Editing a minibinder against a Corynebacterium sensory transduction regulator

Target, the sensory transduction regulator (possibly one domain of it): MAWFKFGSKKVADDPTPVTPQRLEESLARQNLAVSKMQGELPVYYCFFNGIPVMFILASDAFAVVSAEMRPRLPVDREDDVLGWTTAFNAGNHLITALKKRDADGIHIKAEGGIFIKAGLTDAQLDKQLDLMLKGVLPTIDRFCTEFGLTAG

Starting binder: NNEPVSEEDREYIREMFEDWLDDWRVLAPLIEEPADSPEDFRRIWRLVRLLLNGDDDVDDEEILAALLRAVDSDGDVDDVVARVRR

Computed backbone of the complex, before any changes:
Amino acid sequence: MAWFKFGSKKVADDPTPVTPQRLEESLARQNLAVSKMQGELPVYYCFFNGIPVMFILASDAFAVVSAEMRPRLPVDREDDVLGWTTAFNAGNHLITALKKRDADGIHIKAEGGIFIKAGLTDAQLDKQLDLMLKGVLPTIDRFCTEFGLTAG
Amino acid sequence: NNEPVSEEDREYIREMFEDWLDDWRVLAPLIEEPADSPEDFRRIWRLVRLLLNGDDDVDDEEILAALLRAVDSDGDVDDVVARVRR
């Protein structure tokens, strides 16, 4: 019986290289409507309630999920923000929060890295992207709530 | 939730990526070269991110020295960062 032989769960599920196409397909399986950025690296992005999120295939060794808040705080809050991100990072080993300073002021971003050098199965890729996304968005949201801001 | 993208939003995310890329052109090889396993990657990734959190000016020598100490110590990444930040 063909379905008996081909219905086996023992068909190969070995890790394979994470390509831009596989990243796209994983995001689509998770019902994310992403845009592709033209440029030097494969980058996909979307906005969650105004919060920008990037999915970056940084090399054949790792991928990155990065989110940042849109509003800025005055530069005199820089030490408060650094204190917050430092405390957050001490308690979270999956997602890292970073204080950033630009011309418009102080903000944070939240990032997670995914090891892909040995490849991933589709299930592993889906799980890693989901974990990172569900990590970075609450981080931005919690920070903004504590500082009286709307994240997007 | 992730639709649609305005021209203003596209400009924002492009600038966000360019800022990201400026950091990671230098740093990515420092992370990927030593990482041979998910556990090694997680430690090294976290070390690099913690070093960047305080100051964008951390140079390649400081990051490399911190990575070498972290690889040698099997130790707490937070302790390594505290020593480097001194």

All structures and changes in binding described here were computed, not measured.

1. Introducing E3M/L21D/S37W gave looser predicted binding. Binder position 3 made no lasting contact either way, and the large Trp37 lost serine's faint touch with target Phe115. Asp21 put a charge beside the target's greasy Leu41 and acidic Glu40, plausibly a poor setting for it. Binder Glu32 also let go of target Ser59, Ala61 and Phe62. The starting design remained the current lead.

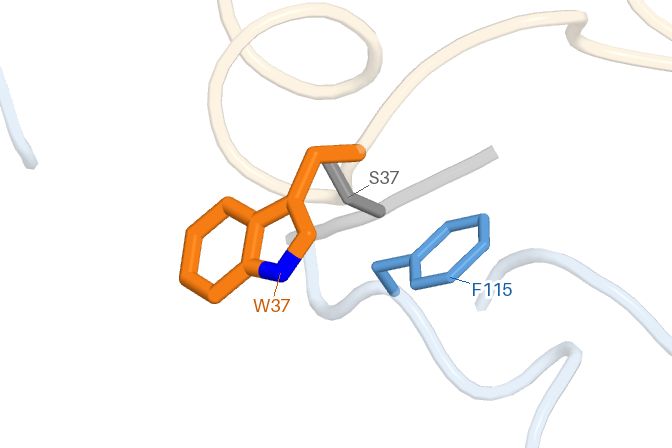
S37W near target Phe115, with the old side chain in gray, the new one in orange and target residues in blue. Each close-up shows one of several predicted models, with close polar atoms joined by dashes; the text follows the consensus of the predictions, so the two can differ.

2. In a word, the prediction for D23E/E32N was "better". In helix 1, the longer Glu23 kept the salt bridge to target Lys100 and also reached Lys109. Glu32 had sat near the target's Asp60, and neutral Asn32 removed that like-charge pairing while keeping the hydrogen bond to Ser59, though it no longer lay against Phe62. Either electrostatic change could account for the gain. Both edits went into the current lead.

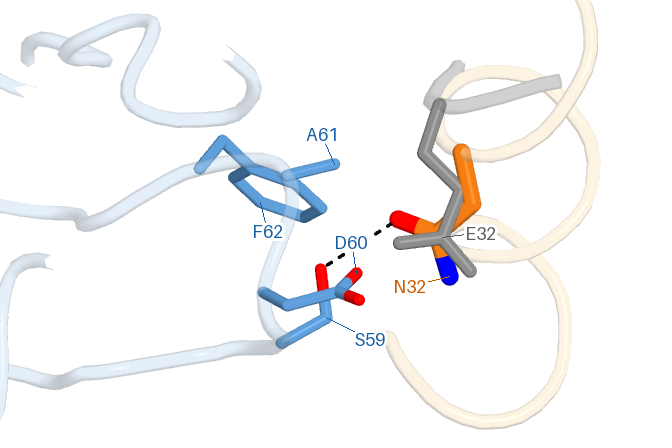
E32N beside target Ser59, Asp60, Ala61 and Phe62.

3. A28I/E62A, in binder helices 1 and 3, left predicted binding about as it was. Ile28 reached target Ala58 as well as Phe62, but binder Trp20 lost Ala58 and Glu23 lost its bridge to target Lys109, so gains and losses may have cancelled. Binder position 62 stayed out of the interface. Neither edit was kept.

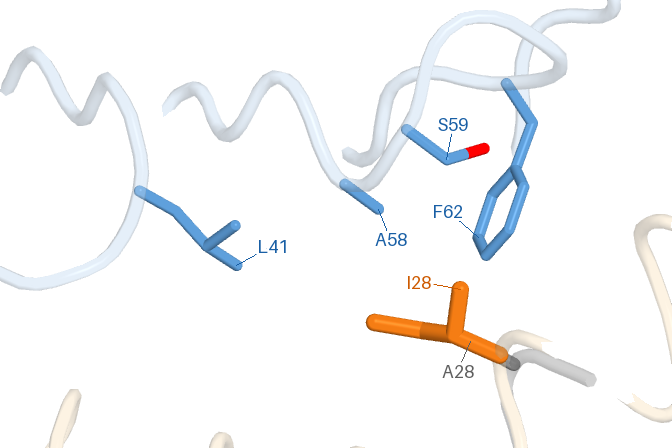
A28I among target Leu41, Ala58, Ser59 and Phe62.

4. With Y12M/F17L/D56E, the model showed looser binding. Binder Tyr12 had combined ring packing with hydrogen bonds to target Glu68, Arg72 and the Met69 backbone; methionine offered only packing. Leu17 held target Val43 and Met54 but lacked phenylalanine's reach to Met37, Leu41 and Ile56. The two aromatic losses probably outweighed Glu56's new hydrogen bond to the target's Arg101 backbone.

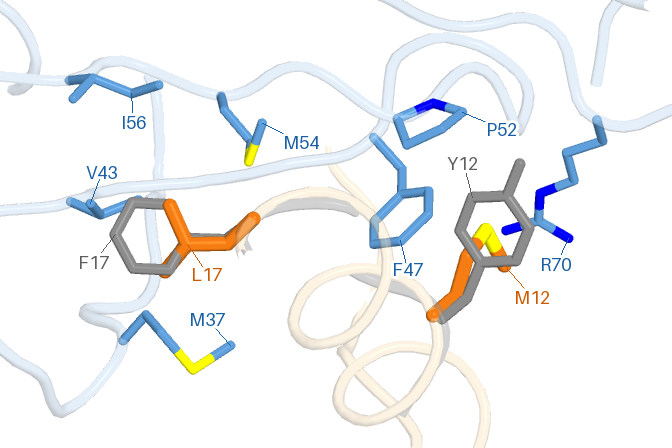
Y12M and F17L against target Met37, Val43, Phe47, Pro52, Met54, Ile56 and Arg70.

5. The one-word forecast for A28G/D36Y/D56L was "worse". Gly28 had no side chain to rest on target Phe62, and glycine also tends to destabilize helices. In the following loop, Tyr36 gave up aspartate's salt bridge to target Lys117 for a graze of Phe115, and the binder's backbone bonds to Lys117 disappeared too. Leu56 removed a like-charge pairing with target Glu78, apparently too little to compensate.

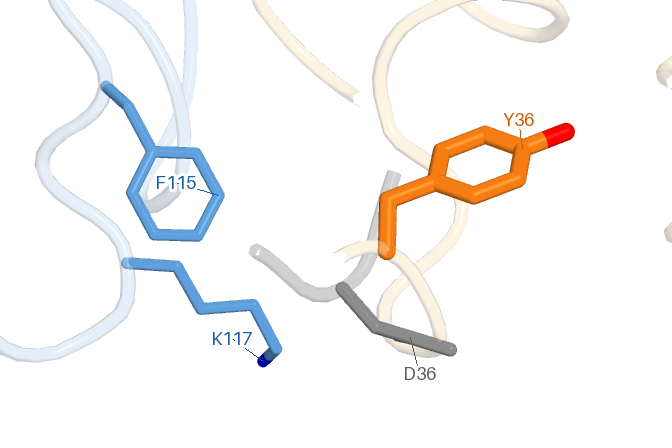
D36Y near target Phe115 and Lys117.

6. N2D/R25E/L50S in the binder had essentially no effect on predicted binding. Asp2 lost asparagine's hold on target Ala33, Glu25 lost arginine's salt bridge to Glu40, and Ser50 only brushed Asn89, where leucine had packed. These contacts seemed dispensable, but the variant offered no gain and was set aside.

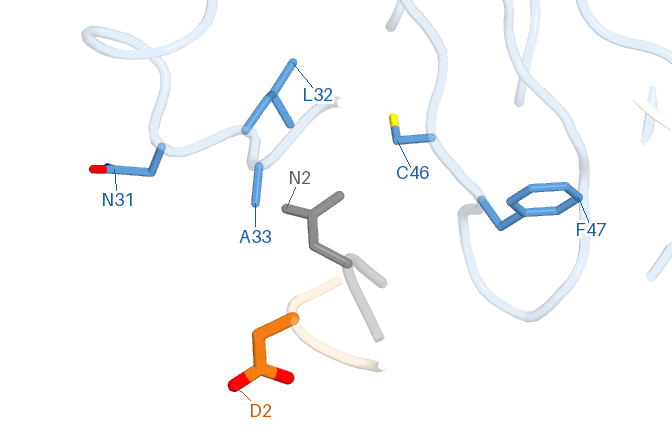
N2D near target Asn31, Leu32, Ala33, Cys46 and Phe47.

7. Bringing in R10M/R14W/A28G loosened predicted binding. Met10 settled against target Tyr45, and Trp14 lay on Met37 and Gln38 but lost arginine's hydrogen bond to the Gln38 backbone. Gly28 again weakened contact with target Phe62, while binder Ile13 and Phe17 slipped off Pro52 and Ile56, respectively. Added hydrophobic surface may have come at the cost of the existing fit.

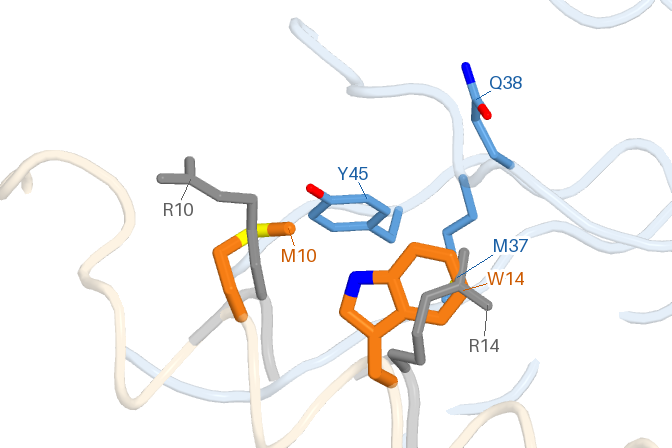
R14W and R10M beside target Met37, Gln38 and Tyr45.

8. Summed up briefly, W45R/N53E was predicted to be far worse. In helix 2, Trp45 had covered target Phe62, Val64 and the strand from Glu111 to Gly113, where glycines leave room for a broad ring. Arginine replaced all that with a salt bridge to Glu111. Glu53 kept a bond to the target's Lys99 backbone but lost Thr85 and Leu98. Losing the ring was the likelier cause, although the edits were not separated.

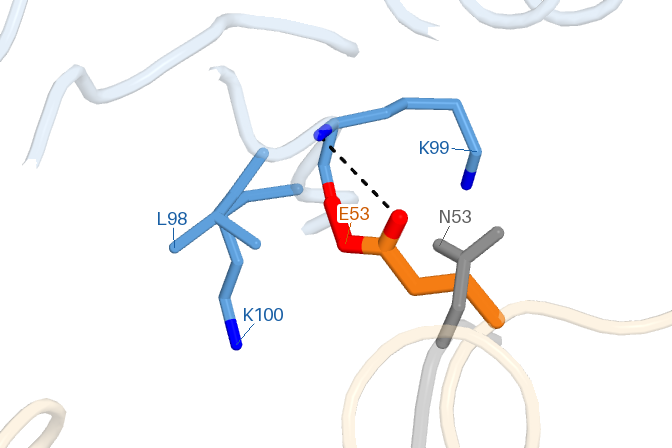
N53E near target Leu98, Lys99 and Lys100, with the old binder laid onto the new pose.

9. The binder edits N2M/I13V/D56S left computed binding roughly unchanged. Val13, a carbon shorter than isoleucine, lost target Pro52 but still fitted against Met37, Tyr45, Phe47 and Met54, which suggested that this hydrophobic patch tolerated a small trim. Met2 lost target Ala33, and Ser56 shed the like-charge pairing with Glu78. The current lead stood.

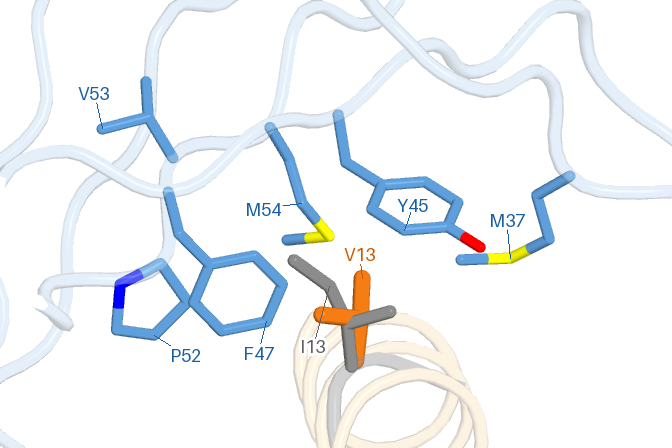
I13V against target Met37, Tyr45, Phe47, Pro52, Val53 and Met54.

10. Introducing I13T/N53Y gave much looser predicted binding. Thr13 lost target Phe47 as well as Pro52, and neighboring binder Tyr12 lost some of its grip. Threonine is shaped like valine, so its hydroxyl may have been the problem in this greasy spot. However, Tyr53 also traded asparagine's bonds to target Thr85 and the Lys99 backbone for one to Lys109, and could share the blame.

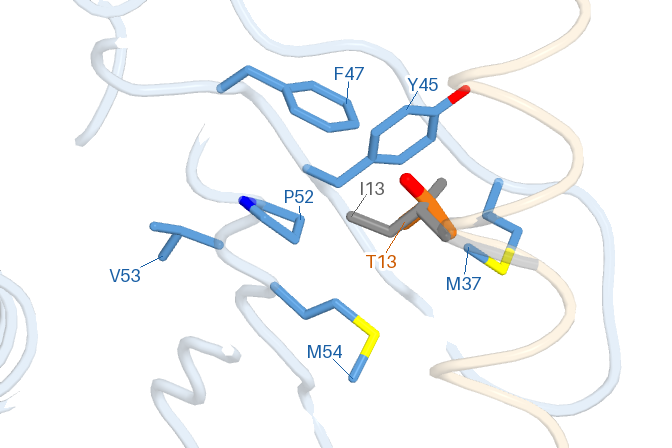
I13T against target Met37, Tyr45, Phe47, Pro52, Val53 and Met54.

11. For N32R/L50I/L52F, the predicted verdict was "worse". Arg32 formed a salt bridge with target Asp60 but gave up asparagine's contacts with Ser59, Ala61 and Lys117. An exposed charge pair may be worth less than a short side chain that sits close. Ile50 still met target Asn89, and Phe52 only skimmed Lys99 and Lys100.

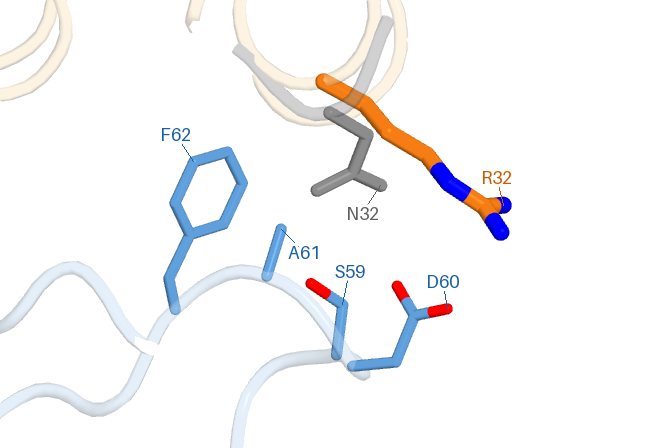
N32R beside target Ser59, Asp60, Ala61 and Phe62.

12. N1D/F17S/I31T in the binder sharply weakened predicted binding. Small, polar Ser17 kept only Met37 of the target patch that phenylalanine had covered. Thr31 lost isoleucine's contact with target Phe62, and Asp1 dropped what had been only fleeting contacts. Stripping hydrophobic cover from two parts of helix 1 probably explained the drop.

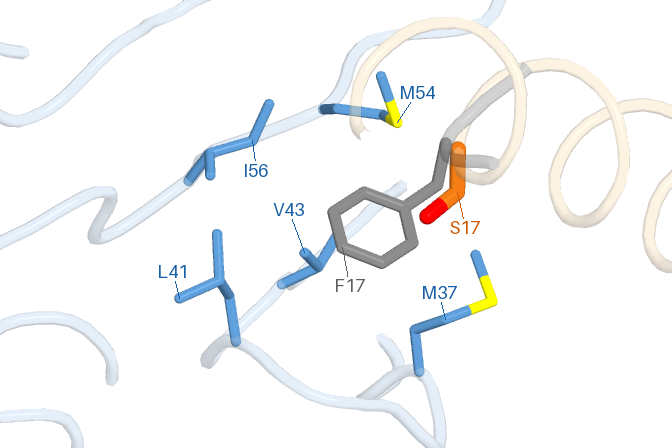
F17S facing target Met37, Leu41, Val43, Met54 and Ile56.

13. With D9Q/E23Q/L50S, predicted binding held steady. Gln9 stayed on target Phe47 but lost the salt bridge to Arg70, which binder Glu8 took over. Gln23 lost the bridges to target Lys100 and Lys109, and Ser50 left Asn89. The charge at position 23 thus looked less than essential, though new hydrogen bonds elsewhere may have masked a cost. Nothing was carried forward.

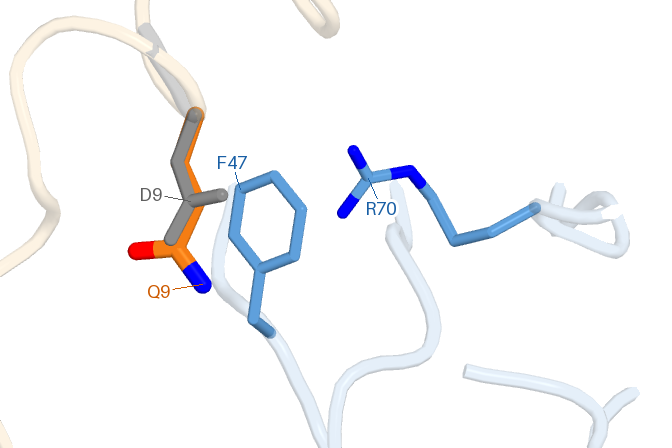
D9Q beside target Phe47 and Arg70.

14. The short version of the prediction for F17M/A28P/F41Y was "far worse". Met17, although hydrophobic, missed target Leu41 and Ile56. Pro28, a likely helix breaker, came away from target Phe62, as did binder Trp24 and Ile31. Tyr41 kept target Phe62 and Phe115 but lost Gly113 and Ile114, perhaps for want of room for its hydroxyl. Any of the three could have hurt.

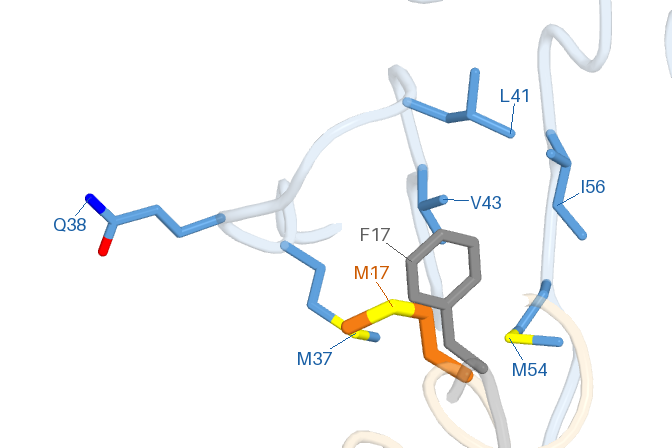
F17M facing target Met37, Gln38, Leu41, Val43, Met54 and Ile56.

15. I13V/W24N/S73E in the binder left modelled binding about where it was. Val13 again held its patch apart from target Pro52, and position 73 made no steady contact. Asn24 lost tryptophan's packing on target Phe62 at no evident cost, so this ring appeared to be peripheral. The current lead was unchanged.

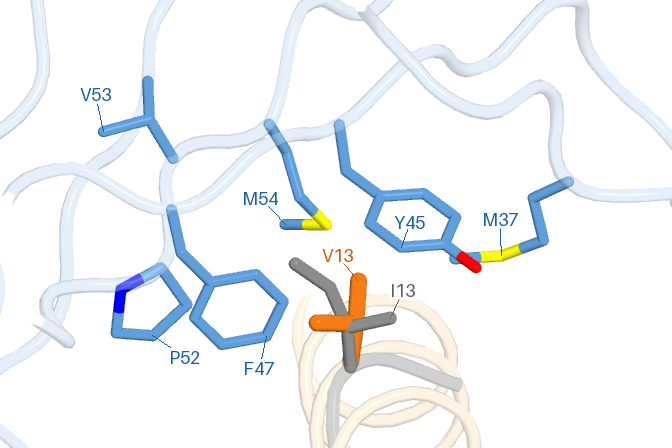
I13V among target Met37, Tyr45, Phe47, Pro52, Val53 and Met54.

16. Introducing D9E/Y12G/E33D gave far looser predicted binding. Gly12 lost all of tyrosine's packing and hydrogen bonds, and binder Met16 and Trp20 lost contacts further along the helix. Glu9 missed the salt bridge to target Arg70, while Asp33 grazed Lys117 as glutamate had. Since the Gln9 variant had held steady, removing Tyr12 was the main suspect.

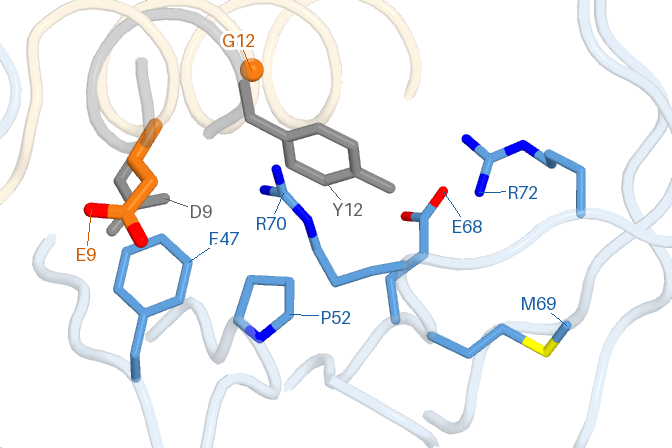
Y12G and D9E near target Phe47, Pro52, Glu68, Met69, Arg70 and Arg72.

17. In a word, A28I/P34R/R42Q was predicted to be better. Ile28 again spanned target Ala58 and Phe62, Arg34 made no lasting contact, and Gln42 lightly met His93 and Gly113. Elsewhere, binder Arg10 and Asp55 gained hydrogen bonds to target Tyr45 and the Arg101 backbone. A28I had brought no gain alongside E62A, and the contacts did not clearly explain the difference. All three edits joined the current lead.

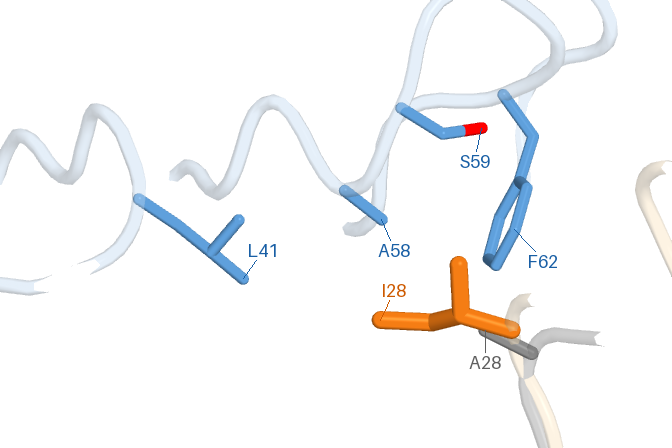
A28I beside target Leu41, Ala58, Ser59 and Phe62.

18. The binder edits N1G/M16S/G54V left predicted binding much the same as the current lead's. Ser16 exchanged methionine's packing on target Pro52, Met54, Ala67 and Glu68 for a hydrogen bond to Glu68. Val54 added a backbone bond to target Lys99, possibly offsetting the loss, and Gly1 made only glancing contacts. The variant was not kept.

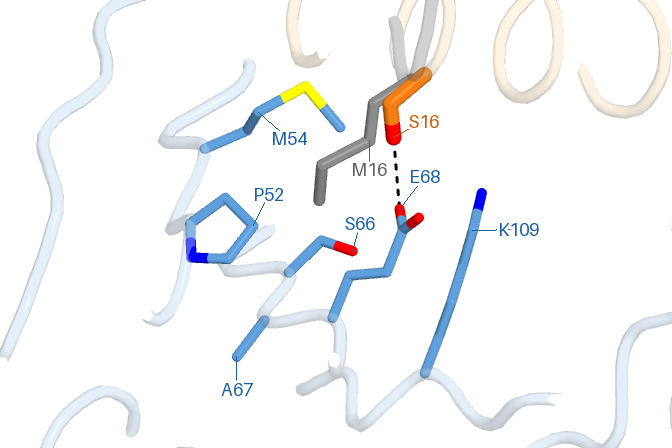
M16S near target Pro52, Met54, Ser66, Ala67, Glu68 and Lys109.

The best design overall was variant 17, carrying D23E/A28I/E32N/P34R/R42Q. It was predicted to bind far better than the start, with a confidently modelled interface.

Final binder: NNEPVSEEDREYIREMFEDWLDEWRVLIPLINERADSPEDFQRIWRLVRLLLNGDDDVDDEEILAALLRAVDSDGDVDDVVARVRR

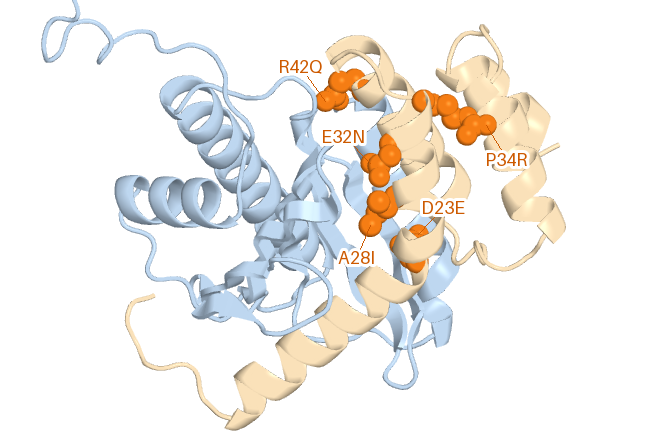
The final complex, with the target in pale blue, the binder in pale orange and side chains that differ from the start as orange spheres.

For this target, the predictions favor aromatic side chains laid across its strands. These are binder Tyr12, packing on Pro52 and hydrogen bonding to Glu68 and Arg72; Phe17, covering Met37, Leu41, Val43, Met54 and Ile56; and Phe41 and Trp45, over Phe62 and the stretch from Glu111 to Phe115. Every variant that replaced one of them fared worse, though always alongside other edits. Binder Trp20, on target Met54, Ile56 and Val64, also looked central but was never varied.

Around those rings, the predictions favor isoleucine or valine at binder position 13, alanine or isoleucine at 28, and a short, neutral hydrogen bonder at 32, next to target Asp60. They also support keeping binder Asp36 by target Lys117, and Asn53 by Thr85 and Lys99. The binder's N-terminus and positions 16, 24, 25 and 50 seemed more forgiving. The changes to avoid, by these predictions, are glycine or proline within helix 1, polar groups at 13 or 17, and a new salt bridge bought at the expense of close packing.